# A nanobody against the helix and loops of a RelE/StbE toxin

How can one protein surface cover charged, polar and greasy side chains at once? Hydrophobic groups gain from burial, but charges and hydroxyls need new partners when they lose their water. This site on the bacterial mRNA interferase RelE/StbE mixes all three, with a polar helical face beside loops bearing methionine, proline and phenylalanine.

Target sequence: MDMYEVTLSKAAKKSIENLPMVDRKKLNRLIDSLKTTGPMQPSFRNFSKLGKDTYHCHLSYSWVACWRNENGTLTIEVYYVGSREKAPY

Starting nanobody: QVQLVETGGGLVQPGGSLRLSCTASGFTISDFYMNWVRQAPGKGLEWLSGIDGKKGNTYYADSVKGRFTISRDNAKNTLYLQMNSLQPDDTAVYFCAKNPPDYSDYTYVESPGIWGQGTQVTVSS

Computed backbone of the complex, before any changes:
Amino acid sequence: MDMYEVTLSKAAKKSIENLPMVDRKKLNRLIDSLKTTGPMQPSFRNFSKLGKDTYHCHLSYSWVACWRNENGTLTIEVYYVGSREKAPY
Amino acid sequence: QVQLVETGGGLVQPGGSLRLSCTASGFTISDFYMNWVRQAPGKGLEWLSGIDGKKGNTYYADSVKGRFTISRDNAKNTLYLQMNSLQPDDTAVYFCAKNPPDYSDYTYVESPGIWGQGTQVTVSS
């Protein structure tokens, strides 16, 4: 049962096309978990809150995902999937 | 059939303690990331705690850290939440929830996330 709706930004969707297969599998697991139990996903590598509504984890050493959940809503946007070096934090 | 059933809710005075149980059927809890989540009247869902299936690492929301303890008994296929120092704003329906599977290199198993029916905890003097 999915309690949250998860969307991806246009930029994140494009970045997924170029993810290594291992990182894409991890991202799919993250999205499924976000859909079920929401933005708090501490079992994922290097999970942390970036700000009041924003979160991240590492898909691997080189690749990260960032998402936001406005407090009080059941929607989550994955707004960044990309290299750790270019991450917007 | 896959099912989660929460028990142990009830009425408790401020400062009191309560232990919730969540018994799983149709799957093995130690294979999945398991969660406790609550919903206070008229409010959204608040994630409280989780336990990693294989390694058993535990995680807590800041709002409950130090007061609540997640644990499990794999022989009974049961997840627990020990709640201490309860206050009126802990009043809520408490749910346990199973995340979807951790994908592995050998197996992708379709096992969607599920939630229990919830158990009411009421903290009032």
């Amino acid at each position: 049962m999915d309690m949250y709706e998860v969307t991806l930004s246009k930029a994140a969707k494009k970045s997924i096309e170029n993810l290594p297969m291992v990182d894409r599998k991890k991202l799919n697991r993250l999205i499924d978990s976000l859909k079920t139990t929401g933005p708090m996903q501490p079992s994922f590598r290097n999970f942390s809150k970036l700000g009041k509504d924003t979160y991240h984890c590492h898909l691997s050493y080189s690749w990260v995902a960032c998402w936001r959940n406005e407090n009080g809503t059941l929607t989550i946007e994955v707004y960044y999937v990309g290299s750790r070096e270019k991450a917007p934090y | 059939q896959v099912q989660l059933v929460e028990t142990g809710g009830g009425l408790v005075q401020p400062g009191g303690s309560l232990r919730l149980s969540c018994t799983a059927s149709g799957f093995t809890i130690s294979d999945f990331y398991m969660n406790w989540v609550r919903q206070a009247p008229g409010k959204g869902l608040e994630w409280l705690s989780g336990i990693d299936g294989k390694k058993g690492n535990t995680y807590y929301a800041d709002s409950v850290k130090g007061r609540f303890t997640i644990s499990r008994d794999n022989a009974k296929n049961t997840l627990y939440l020990q709640m201490n120092s309860l206050q009126p704003d802990d009043t809520a329906v408490y749910f346990c929830a199973k995340n979807p599977p951790d994908y592995s290199d050998y197996t992708y198993v379709e096992s969607p996330g599920i939630w229990g029916q919830g158990t009411q905890v009421t903290v009032s003097s």

All structures and outcomes here are computed predictions, plausible but untested by experiment. Numbering runs sequentially along each chain, with no antibody scheme, and residues belong to the binder unless marked as the target's. Each candidate is compared with the parent sequence, the best design up to that point.

## CDR3 along the target helix

Is there any binding benefit from Y to E at position 103? None: it is a predicted liability. Y103 rests against target K25 and R29, whereas the glutamate candidate cannot be placed with confidence. An acid looks attractive beside basic residues, but in this parent sequence it may not repay the loss of a ring against their long side chains.

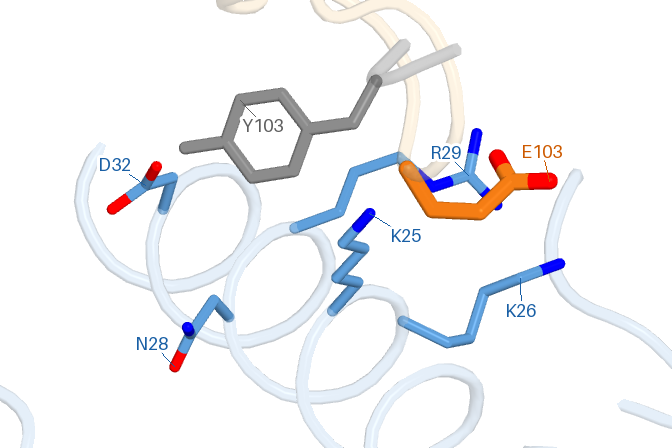
Y to E at position 103, overlaid on the parent pose, with the old side chain gray, the new one orange and target residues, including K25 and R29, blue. In every panel, a dashed line is a polar contact in that particular model; the text goes by what most predictions agree on, which may be fewer bonds.

Would you expect N to F at position 99, with G to A at position 113, to help this binder engage the target? No, it should greatly hinder engagement. N99 hydrogen-bonds to target T37, and G113 bonds backbone to backbone with target M1. Phenylalanine cannot replace the amide's bond, and alanine restricts the backbone. Either could matter, and no reliable pose emerges.

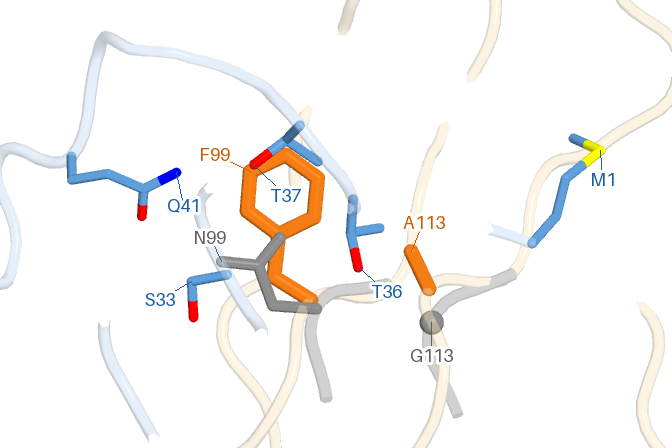
N to F at position 99 and G to A at position 113, overlaid on the parent pose near target M1 and T37.

What is the verdict on Y to A at position 33, with G to A at position 113? Strongly detrimental, the model predicts. Y33 of CDR1 lies against target S43, and alanine removes that ring. The candidate's placement is uncertain. The recurring mutation at 113 is a suspect, but it is never tested alone.

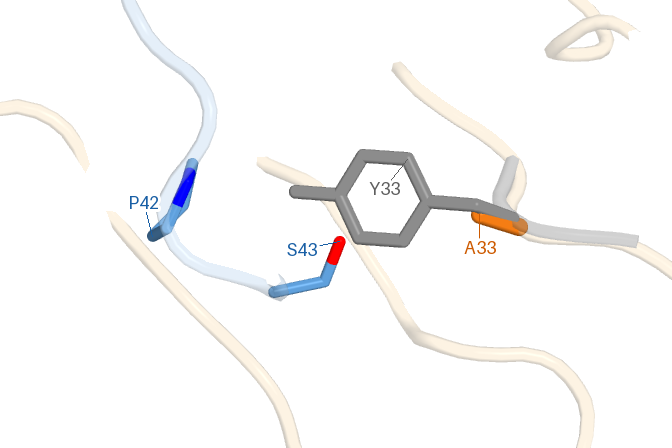
Y to A at position 33, overlaid on the parent pose beside target P42 and S43.

If Y to F at position 33 and N to S at position 99 were made, would binding suffer? Yes, predicted binding suffers badly, and no dependable pose results. Both mutations look mild, yet phenylalanine drops a hydroxyl from the ring beside target S43, and serine may be too short to reach target T37 as asparagine does.

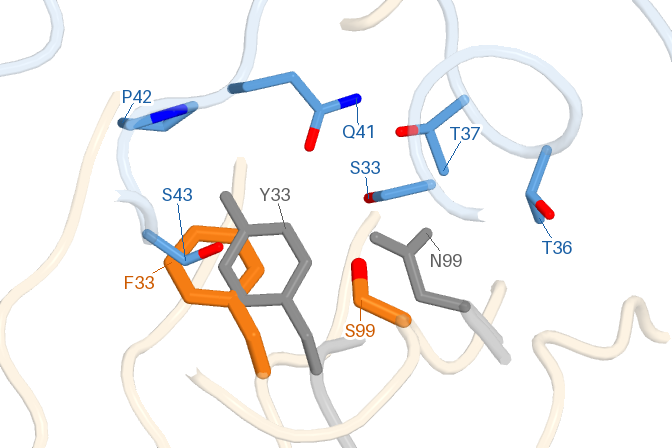
Y to F at position 33 and N to S at position 99, with target T37, Q41 and S43.

Is the candidate with Y to F at position 59 and P to Y at position 100 predicted to bind more strongly? No, it appears to bind much more weakly. In the parent sequence, Y59 of CDR2 meets target P42, and P100 fits against target D32 and S33. The new contacts are unresolved, but replacing a compact, rigid proline could crowd the helix or loosen CDR3.

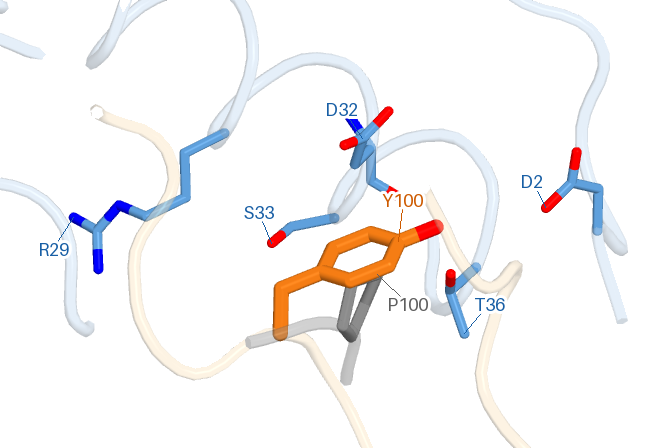
P to Y at position 100, overlaid on the parent pose near target D32 and S33.

Does P to Y at position 101 bring any binding benefit? Yes, a predicted benefit. Proline only grazes target R29, while tyrosine lies against both target R29 and F44. Its broad ring probably suits the flat arginine group and the aromatic neighbour. This candidate becomes the parent sequence.

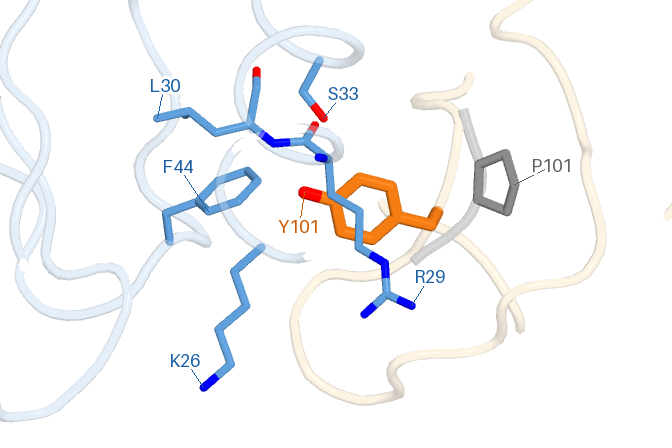
P to Y at position 101, with target R29, S33 and F44.

## The surface around target S43 and R29

Would you expect Y to H at position 33 to help engagement? No, it should hinder it. Histidine stays against target S43 and adds a hydrogen bond to it, but N35 loses contact with target T37. That loss may outweigh the new bond in this setting, and the parent sequence stands.

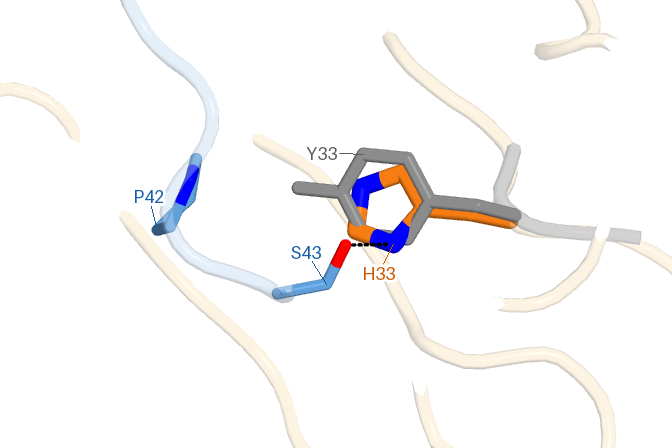
Y to H at position 33, beside target P42 and S43.

What is the verdict on Y to E at position 103, with Y to V at position 106? Beneficial, by prediction, and both mutations carry forward. With Y101 present, Y103 lies against target S43 and F44. Its replacement keeps touching target F44 and forms salt bridges with target K26 and R29, while Y101 gains a hydrogen bond to target D32. Position 106 makes no lasting contact before or after.

The same glutamate fared poorly in the starting design. Y101 may have repositioned the loop so that the charge becomes useful, although an indirect contribution from V106 cannot be excluded.

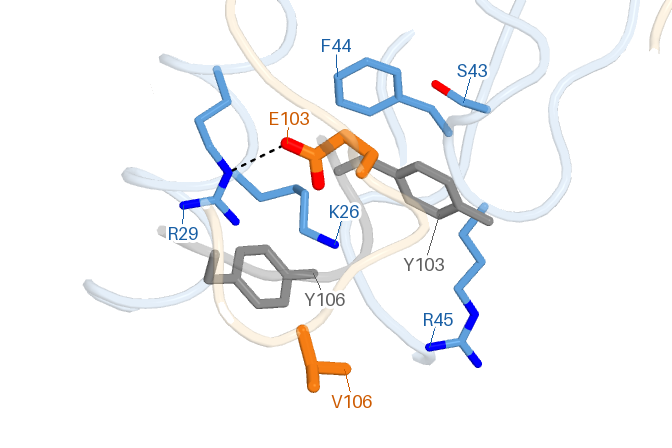
Y to E at position 103 and Y to V at position 106, with target K26, R29 and F44.

If Y to L at position 33 and E to R at position 103 were made, would binding suffer? Yes, it is expected to suffer severely. Leucine keeps the contact with target S43 but loses target P42. Arginine gives up the salt bridges and merely brushes target S43, and framework W115 parts from target T37. Reversing the charge beside a basic patch is a plausible cause, though leucine may share the blame.

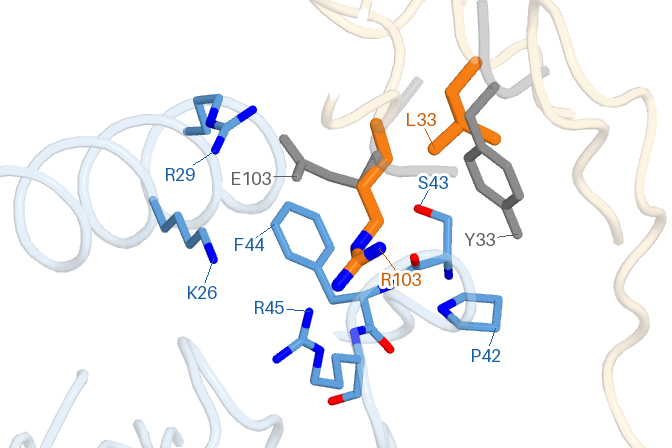
E to R at position 103 and Y to L at position 33, with target K26, R29, P42 and S43.

Is the candidate with P to H at position 100 and Y to N at position 101 predicted to bind more strongly? No, it appears far weaker and has no trustworthy pose. It gives up both the proline that fits the helix and the tyrosine that covers target R29 and bonds to target D32. Asparagine can hydrogen-bond, but probably lacks the reach and surface to substitute.

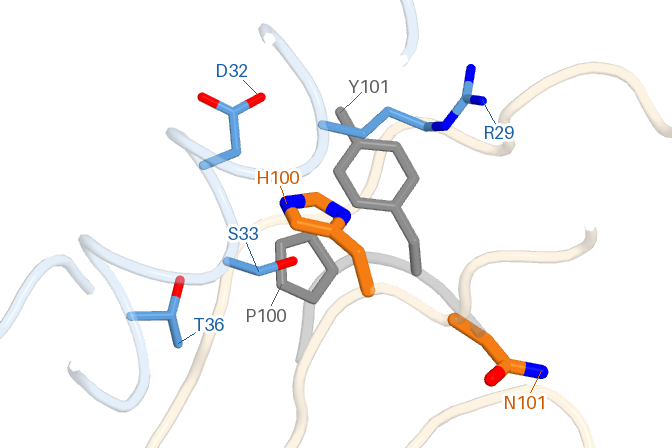
P to H at position 100 and Y to N at position 101, overlaid on the parent pose near target R29, D32 and S33.

Is there any binding benefit from D to K at position 31, with Y to H at position 33? Yes, a large predicted benefit, and both enter the parent sequence. Neither residue at 31 holds a contact with the target. Y33 lay against target P42 and S43, whereas H33 only skims the serine, which Y59 now also touches.

These contacts do not explain so large a gain. Since histidine alone was unfavorable earlier, the charge change at 31 or the altered CDR3 may matter.

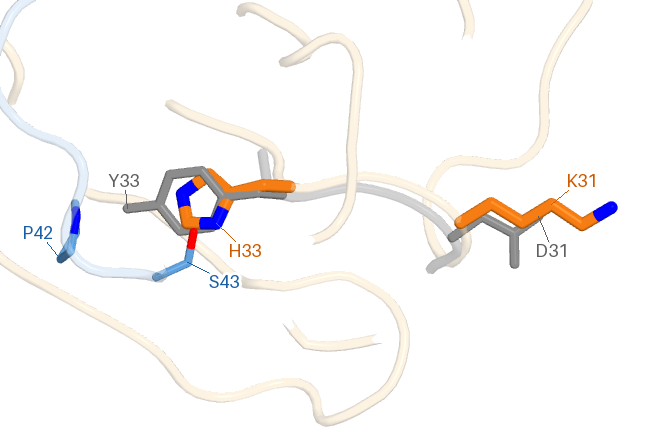
Y to H at position 33 and D to K at position 31, with target P42 and S43.

## Position 103 and the surrounding loops

Would you expect N to A at position 99, with E to Y at position 103, to help engagement? No, it should be a major hindrance. N99 now hydrogen-bonds to target T37 and Q41, and E103 pairs with target R29. The candidate's pose is uncertain, but alanine cannot supply those side-chain bonds, nor tyrosine that charge.

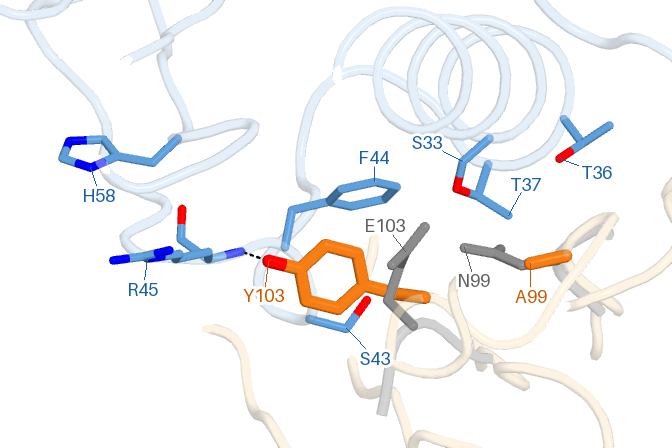
E to Y at position 103 and N to A at position 99, with target T37, S43 and F44.

What is the verdict on E to A at position 103? Detrimental in the prediction. Alanine still touches target S43 and F44, and H33 settles against the same serine. However, the salt bridge to target R29 disappears, as does the bond from Y101 to target D32. This lone mutation suggests that the carboxylate both pairs with the arginine and helps position Y101.

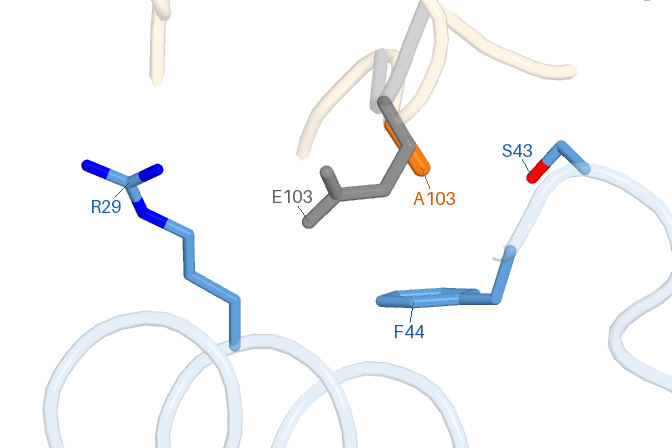
E to A at position 103, with target R29, S43 and F44.

If F to Y at position 32 and E to Y at position 103 were made, would binding suffer? Yes, computed binding falls sharply. Binder position 32 has no stable target contact either way. Y103 preserves the packing against target S43 and F44 without the salt bridge, so bulk seems a poor substitute for charge here, although an indirect effect from 32 remains possible.

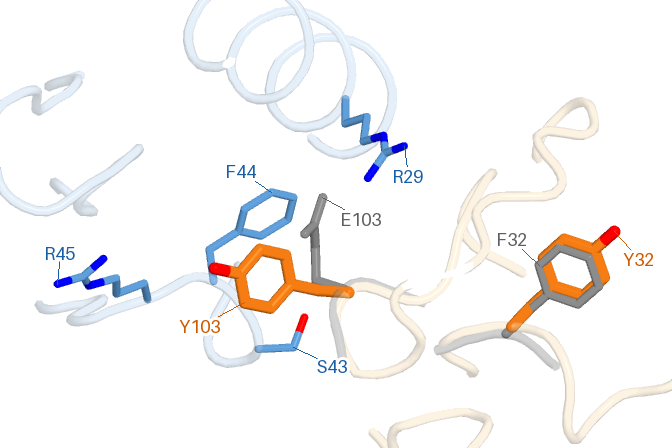
E to Y at position 103 and F to Y at position 32, with target R29, S43 and F44.

Is the candidate with Y to R at position 59 and Y to S at position 101 predicted to bind more strongly? No, it appears much weaker, and the model cannot settle on its placement. Y59 covers target P42 and S43, while Y101 spans target R29 and D32. Flexible arginine and small serine probably reproduce those ring contacts poorly, but their effects cannot be separated.

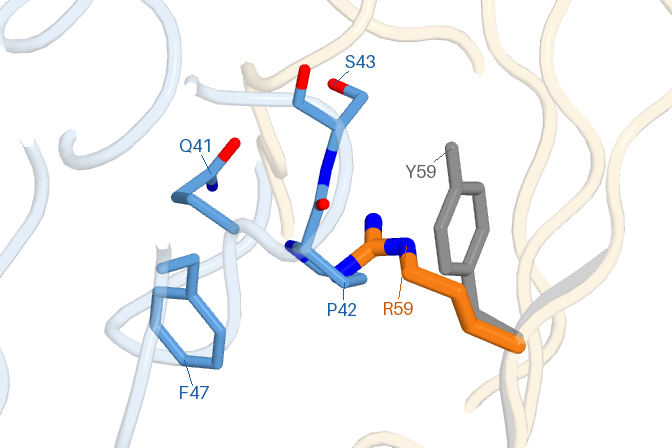
Y to R at position 59, overlaid on the parent pose near target P42 and S43.

Does D to S at position 52, with E to Y at position 103, offer any binding benefit? None: the pair is a serious predicted liability. In CDR2, D52 has no persistent contact, and serine only just reaches target S43. Y103 also makes only glancing contact there, forfeiting the salt bridge, and Y101 loses its bond to target D32. Those lost polar links echo the alanine candidate, though position 52 may contribute.

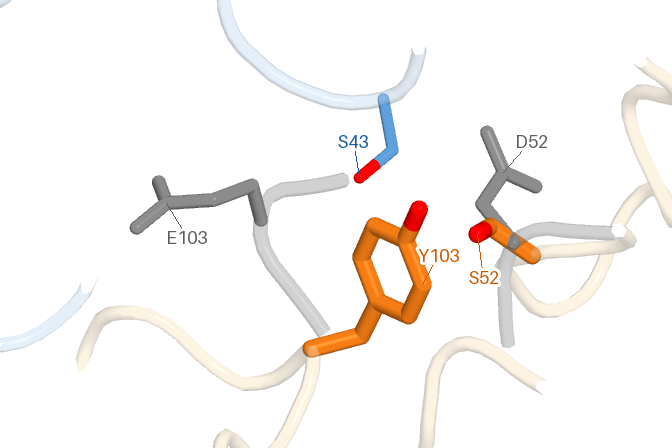
E to Y at position 103 and D to S at position 52, with the parent binder overlaid on the new pose near target S43.

## The whole interface

The best design combines K31, H33, Y101, E103 and V106, and its predicted binding is far better than that of the start, with a confidently modelled interface.

Its sequence: QVQLVETGGGLVQPGGSLRLSCTASGFTISKFHMNWVRQAPGKGLEWLSGIDGKKGNTYYADSVKGRFTISRDNAKNTLYLQMNSLQPDDTAVYFCAKNPYDESDVTYVESPGIWGQGTQVTVSS

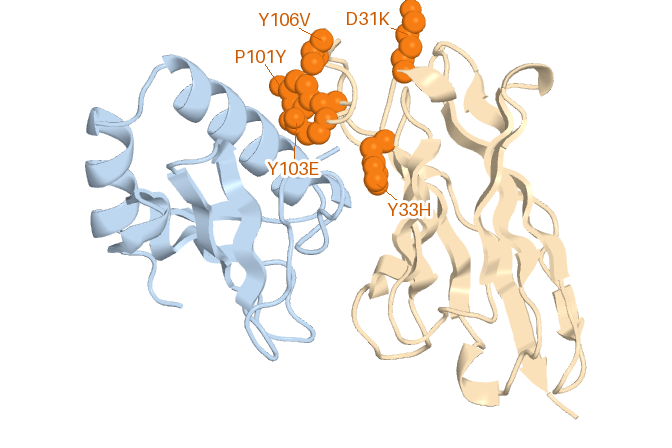
The final complex, with the target pale blue, the binder pale orange and side chains that differ from the start as orange spheres.

The predictions favor a CDR3 that matches the helix's chemistry: an amide at 99 for target T37 and Q41, a compact proline at 100 against target D32 and S33, and a tyrosine at 101 that covers target R29 and bonds to target D32. With Y101 and V106 present, they favor an acid at 103 to pair with target R29. Support for N99 and P100 comes only from paired mutations, as it does for the ring at 59 over target P42 and the glycine at 113 beside target M1.

Hydrophobic framework residues, never varied here, complete the modelled interface. L45 meets target Y4 and L74, W47 meets target M40 and P42, and W115 meets target M3, T36 and T37. K31 and H33 are favored as a pair, despite little direct contact.

In this setting, the predictions argue against removing or reversing the charge at 103, and against combinations that strip the amide from 99, enlarge 100 or 113, or take the rings from 59 and 101.